The target was tRNA 2-thiouridine synthesizing protein C from Thalassotalea, or possibly one domain of it: MHKVKQVAILNAVAPLALHDSKDALDLALIFGTYEQQTAMFFQGDGVYQVMANQQPETLGIKNHLKTYAALPFYDVETFYVCEESLNKRQLEPNFTVPGAKVLNKTDFAQALTQYDLLFRF

The starting design was a 67-residue minibinder: MSEEERAKELAKRLVENPEKAKEKQAIFKIKRVDDDGKVKVTLQLEGEEPLSFILPLEEFIDIFIIN

A model of the two together, with the target as the first chain:
């Protein structure tokens, strides 16, 4: 019997920047489909990927947000947001994904160390 | 064995041994290669140059998920 892997996906880029944000979401869906325990982490400009106050009028941003709304259906339900990154950008902790947890810098880094595999985008 | 094949074998060993991956501070990145159904995997270990290899998505799933 094969062991379920705990996977961390770290997002540090704004929505649609450099295609990395799309690749990160595609990876999350793949791991979720194969029932791996997957958590999404957001720091730096990556926090914008899940902010509730975004202007969703571009097709790319609208599709991006819809994909995040689908993640829980694939059992990707763990979302961590870096508090320092929110504070530097003067963003309120209002997110498009349910149950997102805001972690201070130290707790954010420590949470990343709890995962078997780390992918960074 | 080519450098790309060595990188793929190393990645496989790290995926199979998470404690070793953590010890080496392994960080992966994946990028879709246009229109081929292939992905590029980049592996970064602490203090080393990044290594990369390209493989079909099917094989990526075999190595990183099913193995």
């Amino acid at each position: 019997m094969h062991k379920v892997k705990q996977v961390a996906i770290l997002n540090a880029v704004a929505p649609l920047a450099l295609h990395d944000s799309k690749d990160a979401l595609d990876l999350a869906l793949i791991f979720g489909t194969y029932e791996q325990q997957t958590a999404m982490f957001f720091q730096g400009d990556g926090v914008y990927q899940v902010m509730a106050n975004q202007q969703p009028e571009t097709l790319g941003i609208k599709n991006h947000l819809k994909t995040y709304a689908a993640l829980p259906f694939y059992d990707v339900e763990t979302f961590y947001v870096c508090e320092e990154s929110l504070n530097k950008r003067q963003l309120e902790p209002n997110f498009t994904v349910p149950g997102a947890k805001v972690l201070n810098k130290t707790d954010f880094a420590q949470a990343l160390t709890q995962y078997d595999l780390l992918f960074r985008f | 064995m080519s450098e790309e094949e060595r990188a793929k074998e190393l990645a496989k060993r790290l995926v199979e041994n998470p404690e070793k991956a953590k010890e080496k501070q392994a960080i992966f990145k994946i990028k879709r290669v246009d229109d081929d159904g292939k992905v590029k995997v980049t592996l970064q270990l602490e203090g080393e140059e990044p290594l990369s290899f390209i493989l079909p998505l099917e094989e990526f799933i075999d190595i990183f998920i099913i193995n």

The site comprised the target's terminal strand, from Leu117 to Phe121, and a neighbouring helical face that included Leu27, Ile30, Phe31 and Tyr34, with charged residues such as Lys5, Asp20 and Asp116 around them. The binder paired its first strand with the target's strand and laid its third helix against the helical face. All structures, and all judgements of whether binding rose, fell or held, were computed rather than measured.

## Trial 1: F28Y

Against the target, F28Y made for a better predicted binder and became the working design. Like the phenylalanine, Tyr28 in the binder's first strand formed backbone hydrogen bonds with target Leu118 and Arg120 and packed against Phe119. Binder Lys29 lost its packing with target Phe121. The added hydroxyl found no evident partner, so the contacts did not explain the gain.

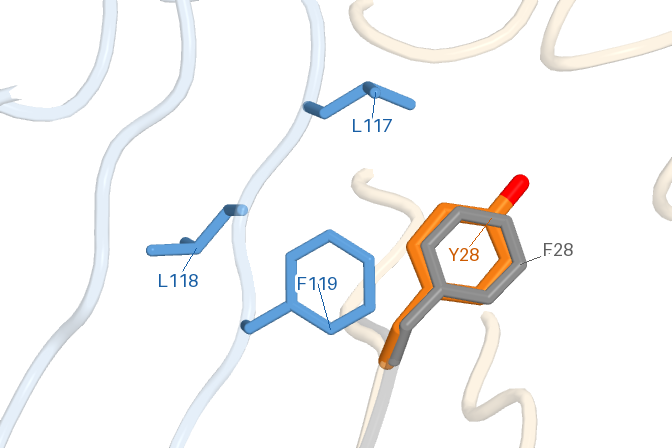
F28Y beside target Leu117, Leu118 and Phe119, with the old side chain in gray, the new one in orange and target residues in blue. These views use one predicted model apiece and draw its polar contacts as dashes; only those that persist from model to model count as bonds in the text.

## Trial 2: L57A

What L57A did was reduce predicted binding. Leu57, in the binder's third helix, had rested on target Ile30, whereas alanine made no stable contact. Binder Ile61 also lost hold of that residue. Although binder Ile30 gained contact with target Phe119, a methyl group was probably too small to cover this hydrophobic patch.

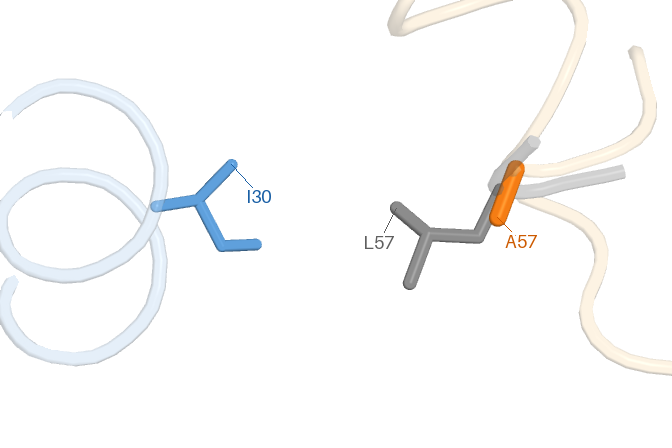
L57A with target Ile30.

## Trial 3: I27Y

Introduced into the binder's first strand, I27Y left the computed affinity roughly conserved and was not retained. Tyrosine lay against target Leu118 and Arg120 as isoleucine had, suggesting room for a ring. Elsewhere, binder Ile30 reached target Phe119, while the salt bridge from binder Lys29 to target Asp20 disappeared.

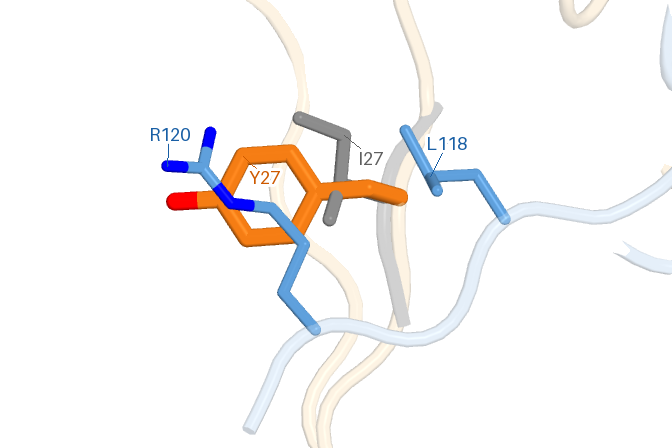
I27Y with target Leu118 and Arg120.

## Trial 4: P18N

Predicted binding with P18N worsened sharply. Pro18, in the binder's second helix, had packed against target Asp116, which asparagine only grazed. Binder Val15 and Ile27 also lost their respective contacts with target Lys5 and Arg120. Proline's ring restricts the backbone and may have held this edge of the binder in place.

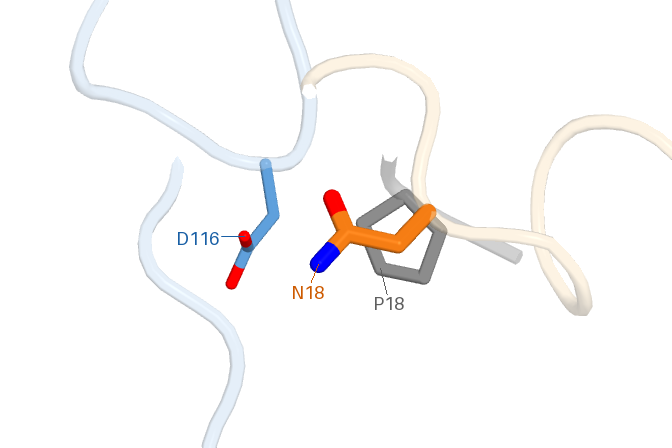
P18N with target Asp116.

## Trial 5: I27T

I27T made for a worse binder in the model, although threonine still met target Leu118 and Arg120. Threonine keeps isoleucine's strand-favouring branched shape but is smaller and more polar. Since tyrosine had been tolerated, the position appeared to need ample nonpolar surface more than a particular shape.

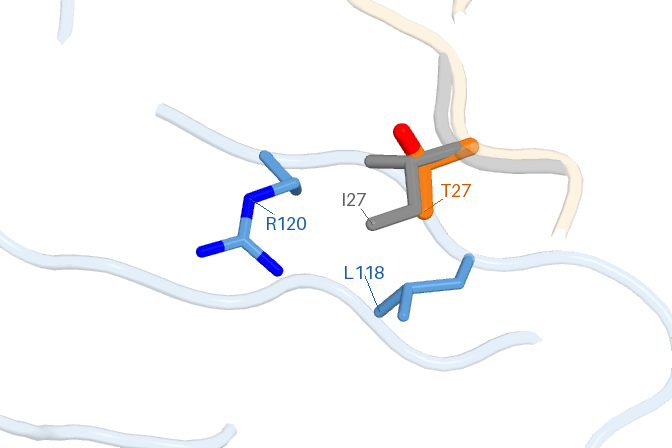
I27T with target Leu118 and Arg120.

## Trial 6: I65L

The effect of I65L was a large reduction in predicted binding. At the end of the binder's third helix, leucine kept the backbone hydrogen bond to target Lys5 and the packing with Phe31 and Tyr34, but lost Gln36. These side chains are isomers, so the penalty probably reflected where they branch.

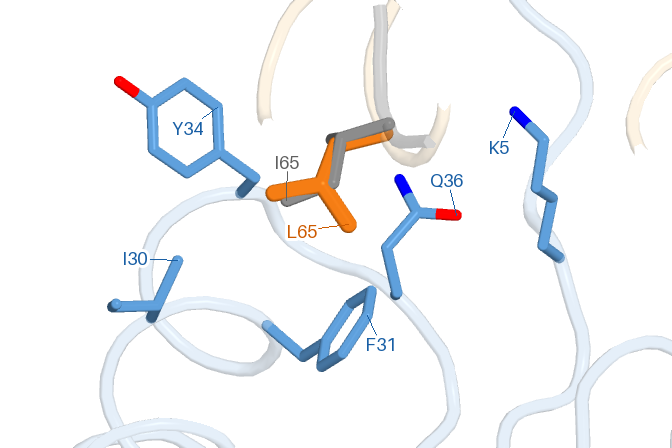
I65L among target Lys5, Ile30, Phe31, Tyr34 and Gln36.

## Trial 7: P18A

Introduced into the binder, P18A severely compromised the expected affinity. No reliable bound arrangement emerged, so the fate of the contact with target Asp116 could not be read. With both a polar and a small nonpolar replacement faring badly, proline's ring itself seemed to matter.

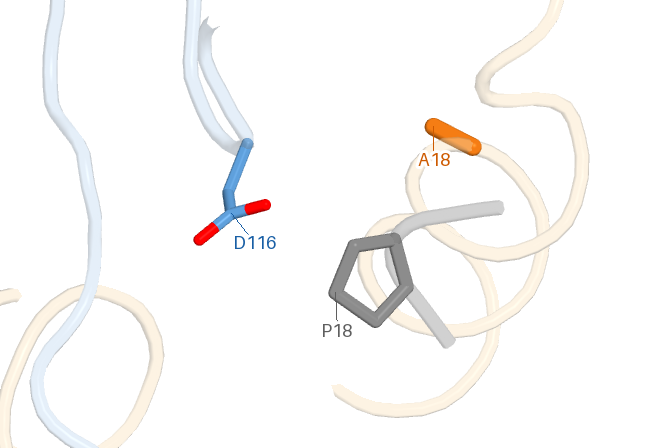
P18A laid onto the earlier design's pose, with target Asp116.

## Trial 8: I61L

Modelled binding with I61L worsened. Ile61, in the binder's third helix, had spanned target Ile30 and Tyr34, whereas leucine touched only Tyr34. As at position 65, moving the branch away from the backbone apparently spoiled the fit to the helical face.

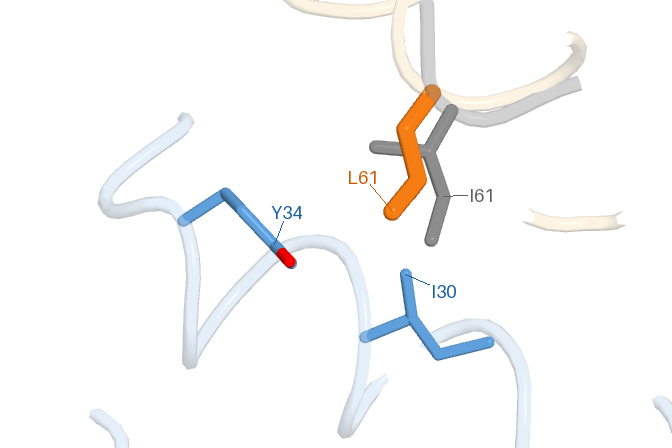
I61L with target Ile30 and Tyr34.

## Trial 9: A26W

A26W made for a far worse predicted binder. In the loop before the binder's first strand, tryptophan only brushed target Leu118, as alanine had. Binder Lys22 gained packing with target Tyr115 and Asp116, and Tyr28 with target Leu117. However, binder Ile27 lost target Arg120, and Lys29 lost its salt bridge to target Asp20. The bulky ring may have shifted the strand without adding useful contact of its own.

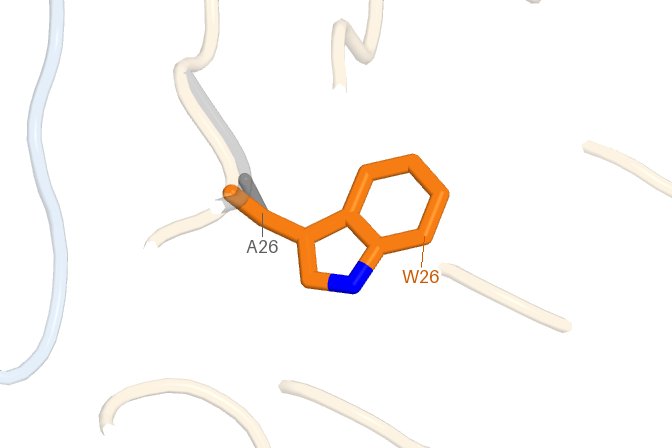
A26W, with no target residue close enough to be drawn.

## Trial 10: N67Y

What N67Y did was greatly reduce computed binding. The binder's terminal Asn67 had formed a hydrogen bond with target Lys5, which tyrosine scarcely reached. Binder Ile30 gained contact with target Phe119, but this did not compensate. A compact amide was probably better placed to accept a hydrogen bond from the lysine.

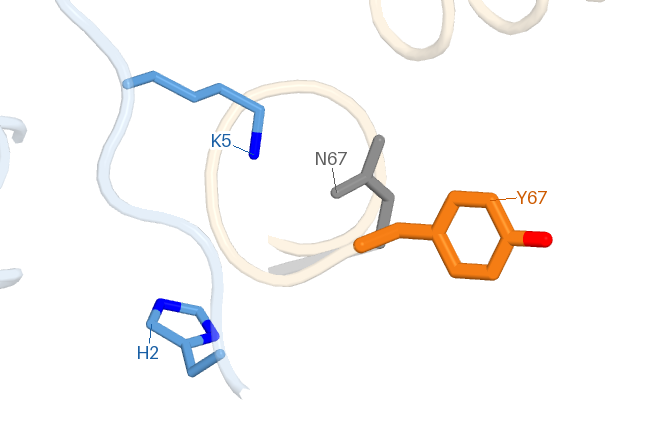
N67Y with target His2 and Lys5.

## Trial 11: R32F

Introduced into the binder's first strand, R32F improved the predicted affinity and joined F28Y in the working design. Arg32 had formed a salt bridge with target Asp26. Phenylalanine instead lay across target Asp23, Asp26 and Ile30, and binder Ile30 gained target Phe119. Despite the acidic surroundings, covering the helix with a ring seemed worth more than an ion pair, for which water competes.

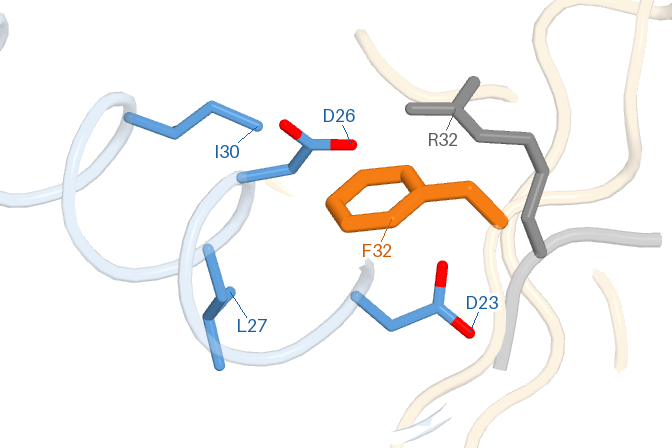
R32F with target Asp23, Asp26, Leu27 and Ile30.

## Trial 12: L57F

Predicted binding with L57F held, and the mutation was not kept. Binder Leu57 now made only marginal contact with target Ile30. Phenylalanine packed against it, but binder Phe60 lost target Phe119, perhaps cancelling the benefit. Given the earlier alanine result, either sizeable hydrophobic residue appeared adequate.

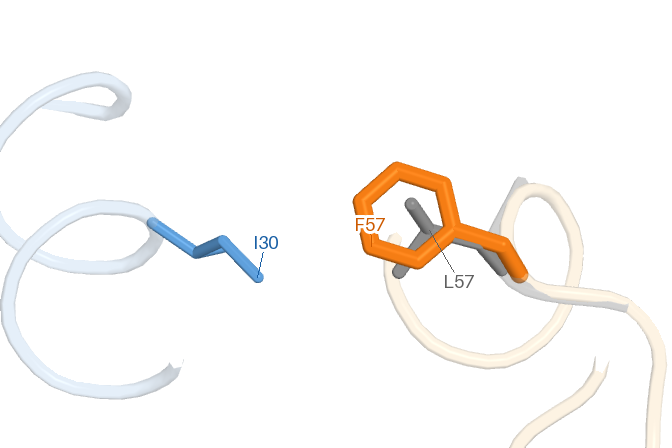
L57F with target Ile30.

## Trial 13: I30L

I30L made for an essentially unchanged binder in the model and was set aside. Binder Ile30, in the first strand, had packed against target Leu27, Phe119 and Phe121. Leucine gave up Phe121 at no clear cost, suggesting that branching mattered less here than at positions 61 and 65.

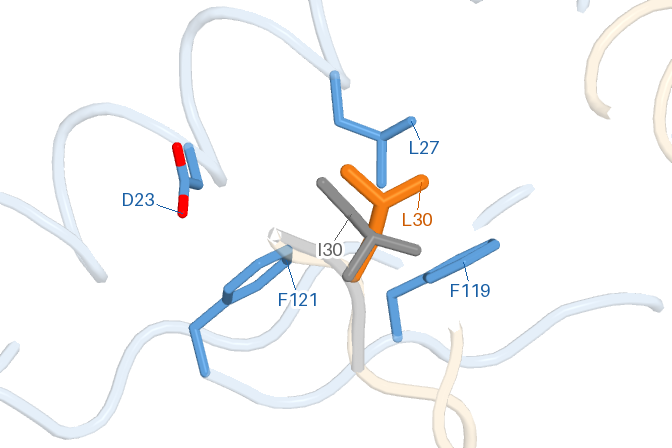
I30L with target Asp23, Leu27, Phe119 and Phe121.

## Trial 14: I30F

What I30F did was leave predicted binding much as it was, so isoleucine stayed. Phenylalanine retained target Leu27, Phe119 and Phe121, but binder Phe32 lost target Asp23 and Ile30. The hydrophobic patch seemed to accommodate the ring, though possibly at its neighbour's expense.

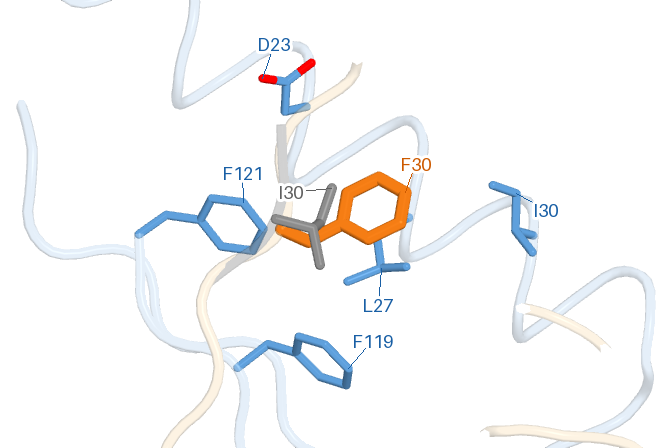
I30F among target Asp23, Leu27, Ile30, Phe119 and Phe121.

## Trial 15: Y28M

Introduced into the working design, Y28M compromised the computed affinity. Methionine preserved the backbone hydrogen bonds to target Leu118 and Arg120 and the packing with Phe119, and additionally reached Leu117. The contacts alone thus did not explain the loss, although a flexible chain may have fitted less well than tyrosine's rigid ring.

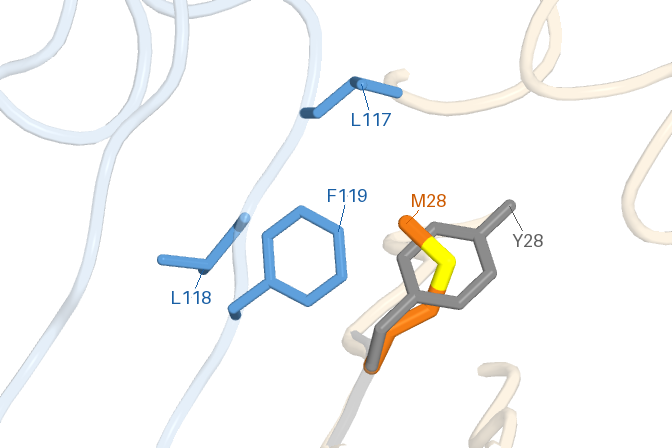
Y28M with target Leu117, Leu118 and Phe119.

## Trial 16: F60L

Expected binding with F60L held, and the working design stood. Phe60, in the binder's third helix, had packed against target Leu27 and Phe119, whereas leucine merely skimmed Leu27. Binder Phe64 gained target Phe31, and binder Lys22 formed a hydrogen bond to the backbone of target Thr113, which may have offset the loss.

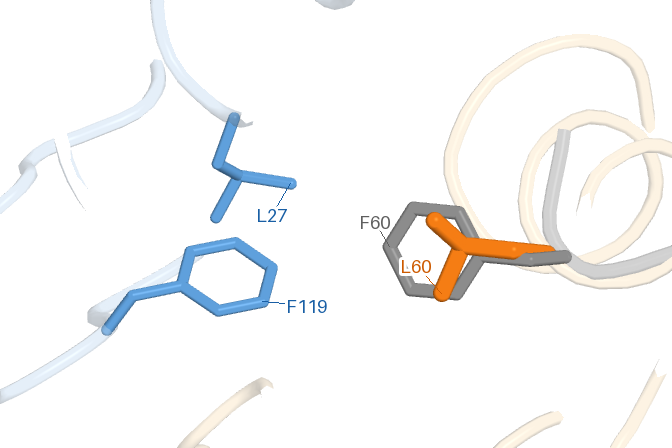
F60L with target Leu27 and Phe119.

## The final design and the target's preferences

The best design, F28Y/R32F, had a confidently modelled interface and was predicted to bind far better than the starting design: MSEEERAKELAKRLVENPEKAKEKQAIYKIKFVDDDGKVKVTLQLEGEEPLSFILPLEEFIDIFIIN

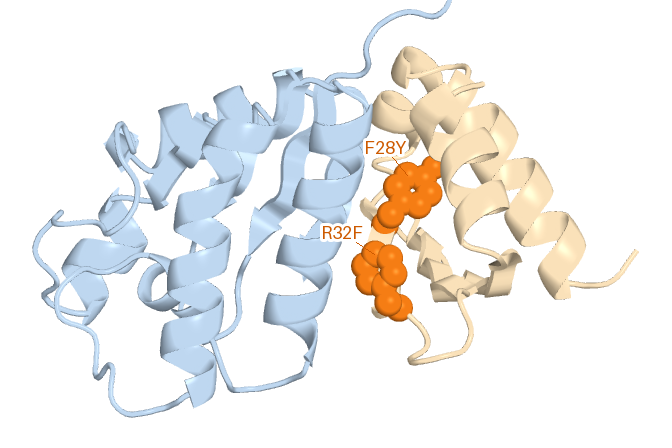
The final complex, with the target in pale blue, the binder in pale orange and the side chains changed by F28Y/R32F as orange spheres.

The predictions favoured a binder strand paired with target Leu118 and Arg120, carrying tyrosine at position 28 against target Phe119 and phenylalanine at 32 across the target helix. In the binder's third helix, they preferred isoleucine to leucine at 61 and 65, both beside target Tyr34. At the edges, they favoured keeping binder Pro18 against target Asp116 and binder Asn67 within hydrogen-bonding reach of target Lys5.

Other binder positions accepted a range of sizeable, mainly nonpolar side chains: isoleucine or tyrosine at 27, isoleucine, leucine or phenylalanine at 30, and leucine or phenylalanine at 57 and 60. The predictions argued against small residues at 27 and 57, methionine at 28 and bulky rings at loop positions 26 and 67.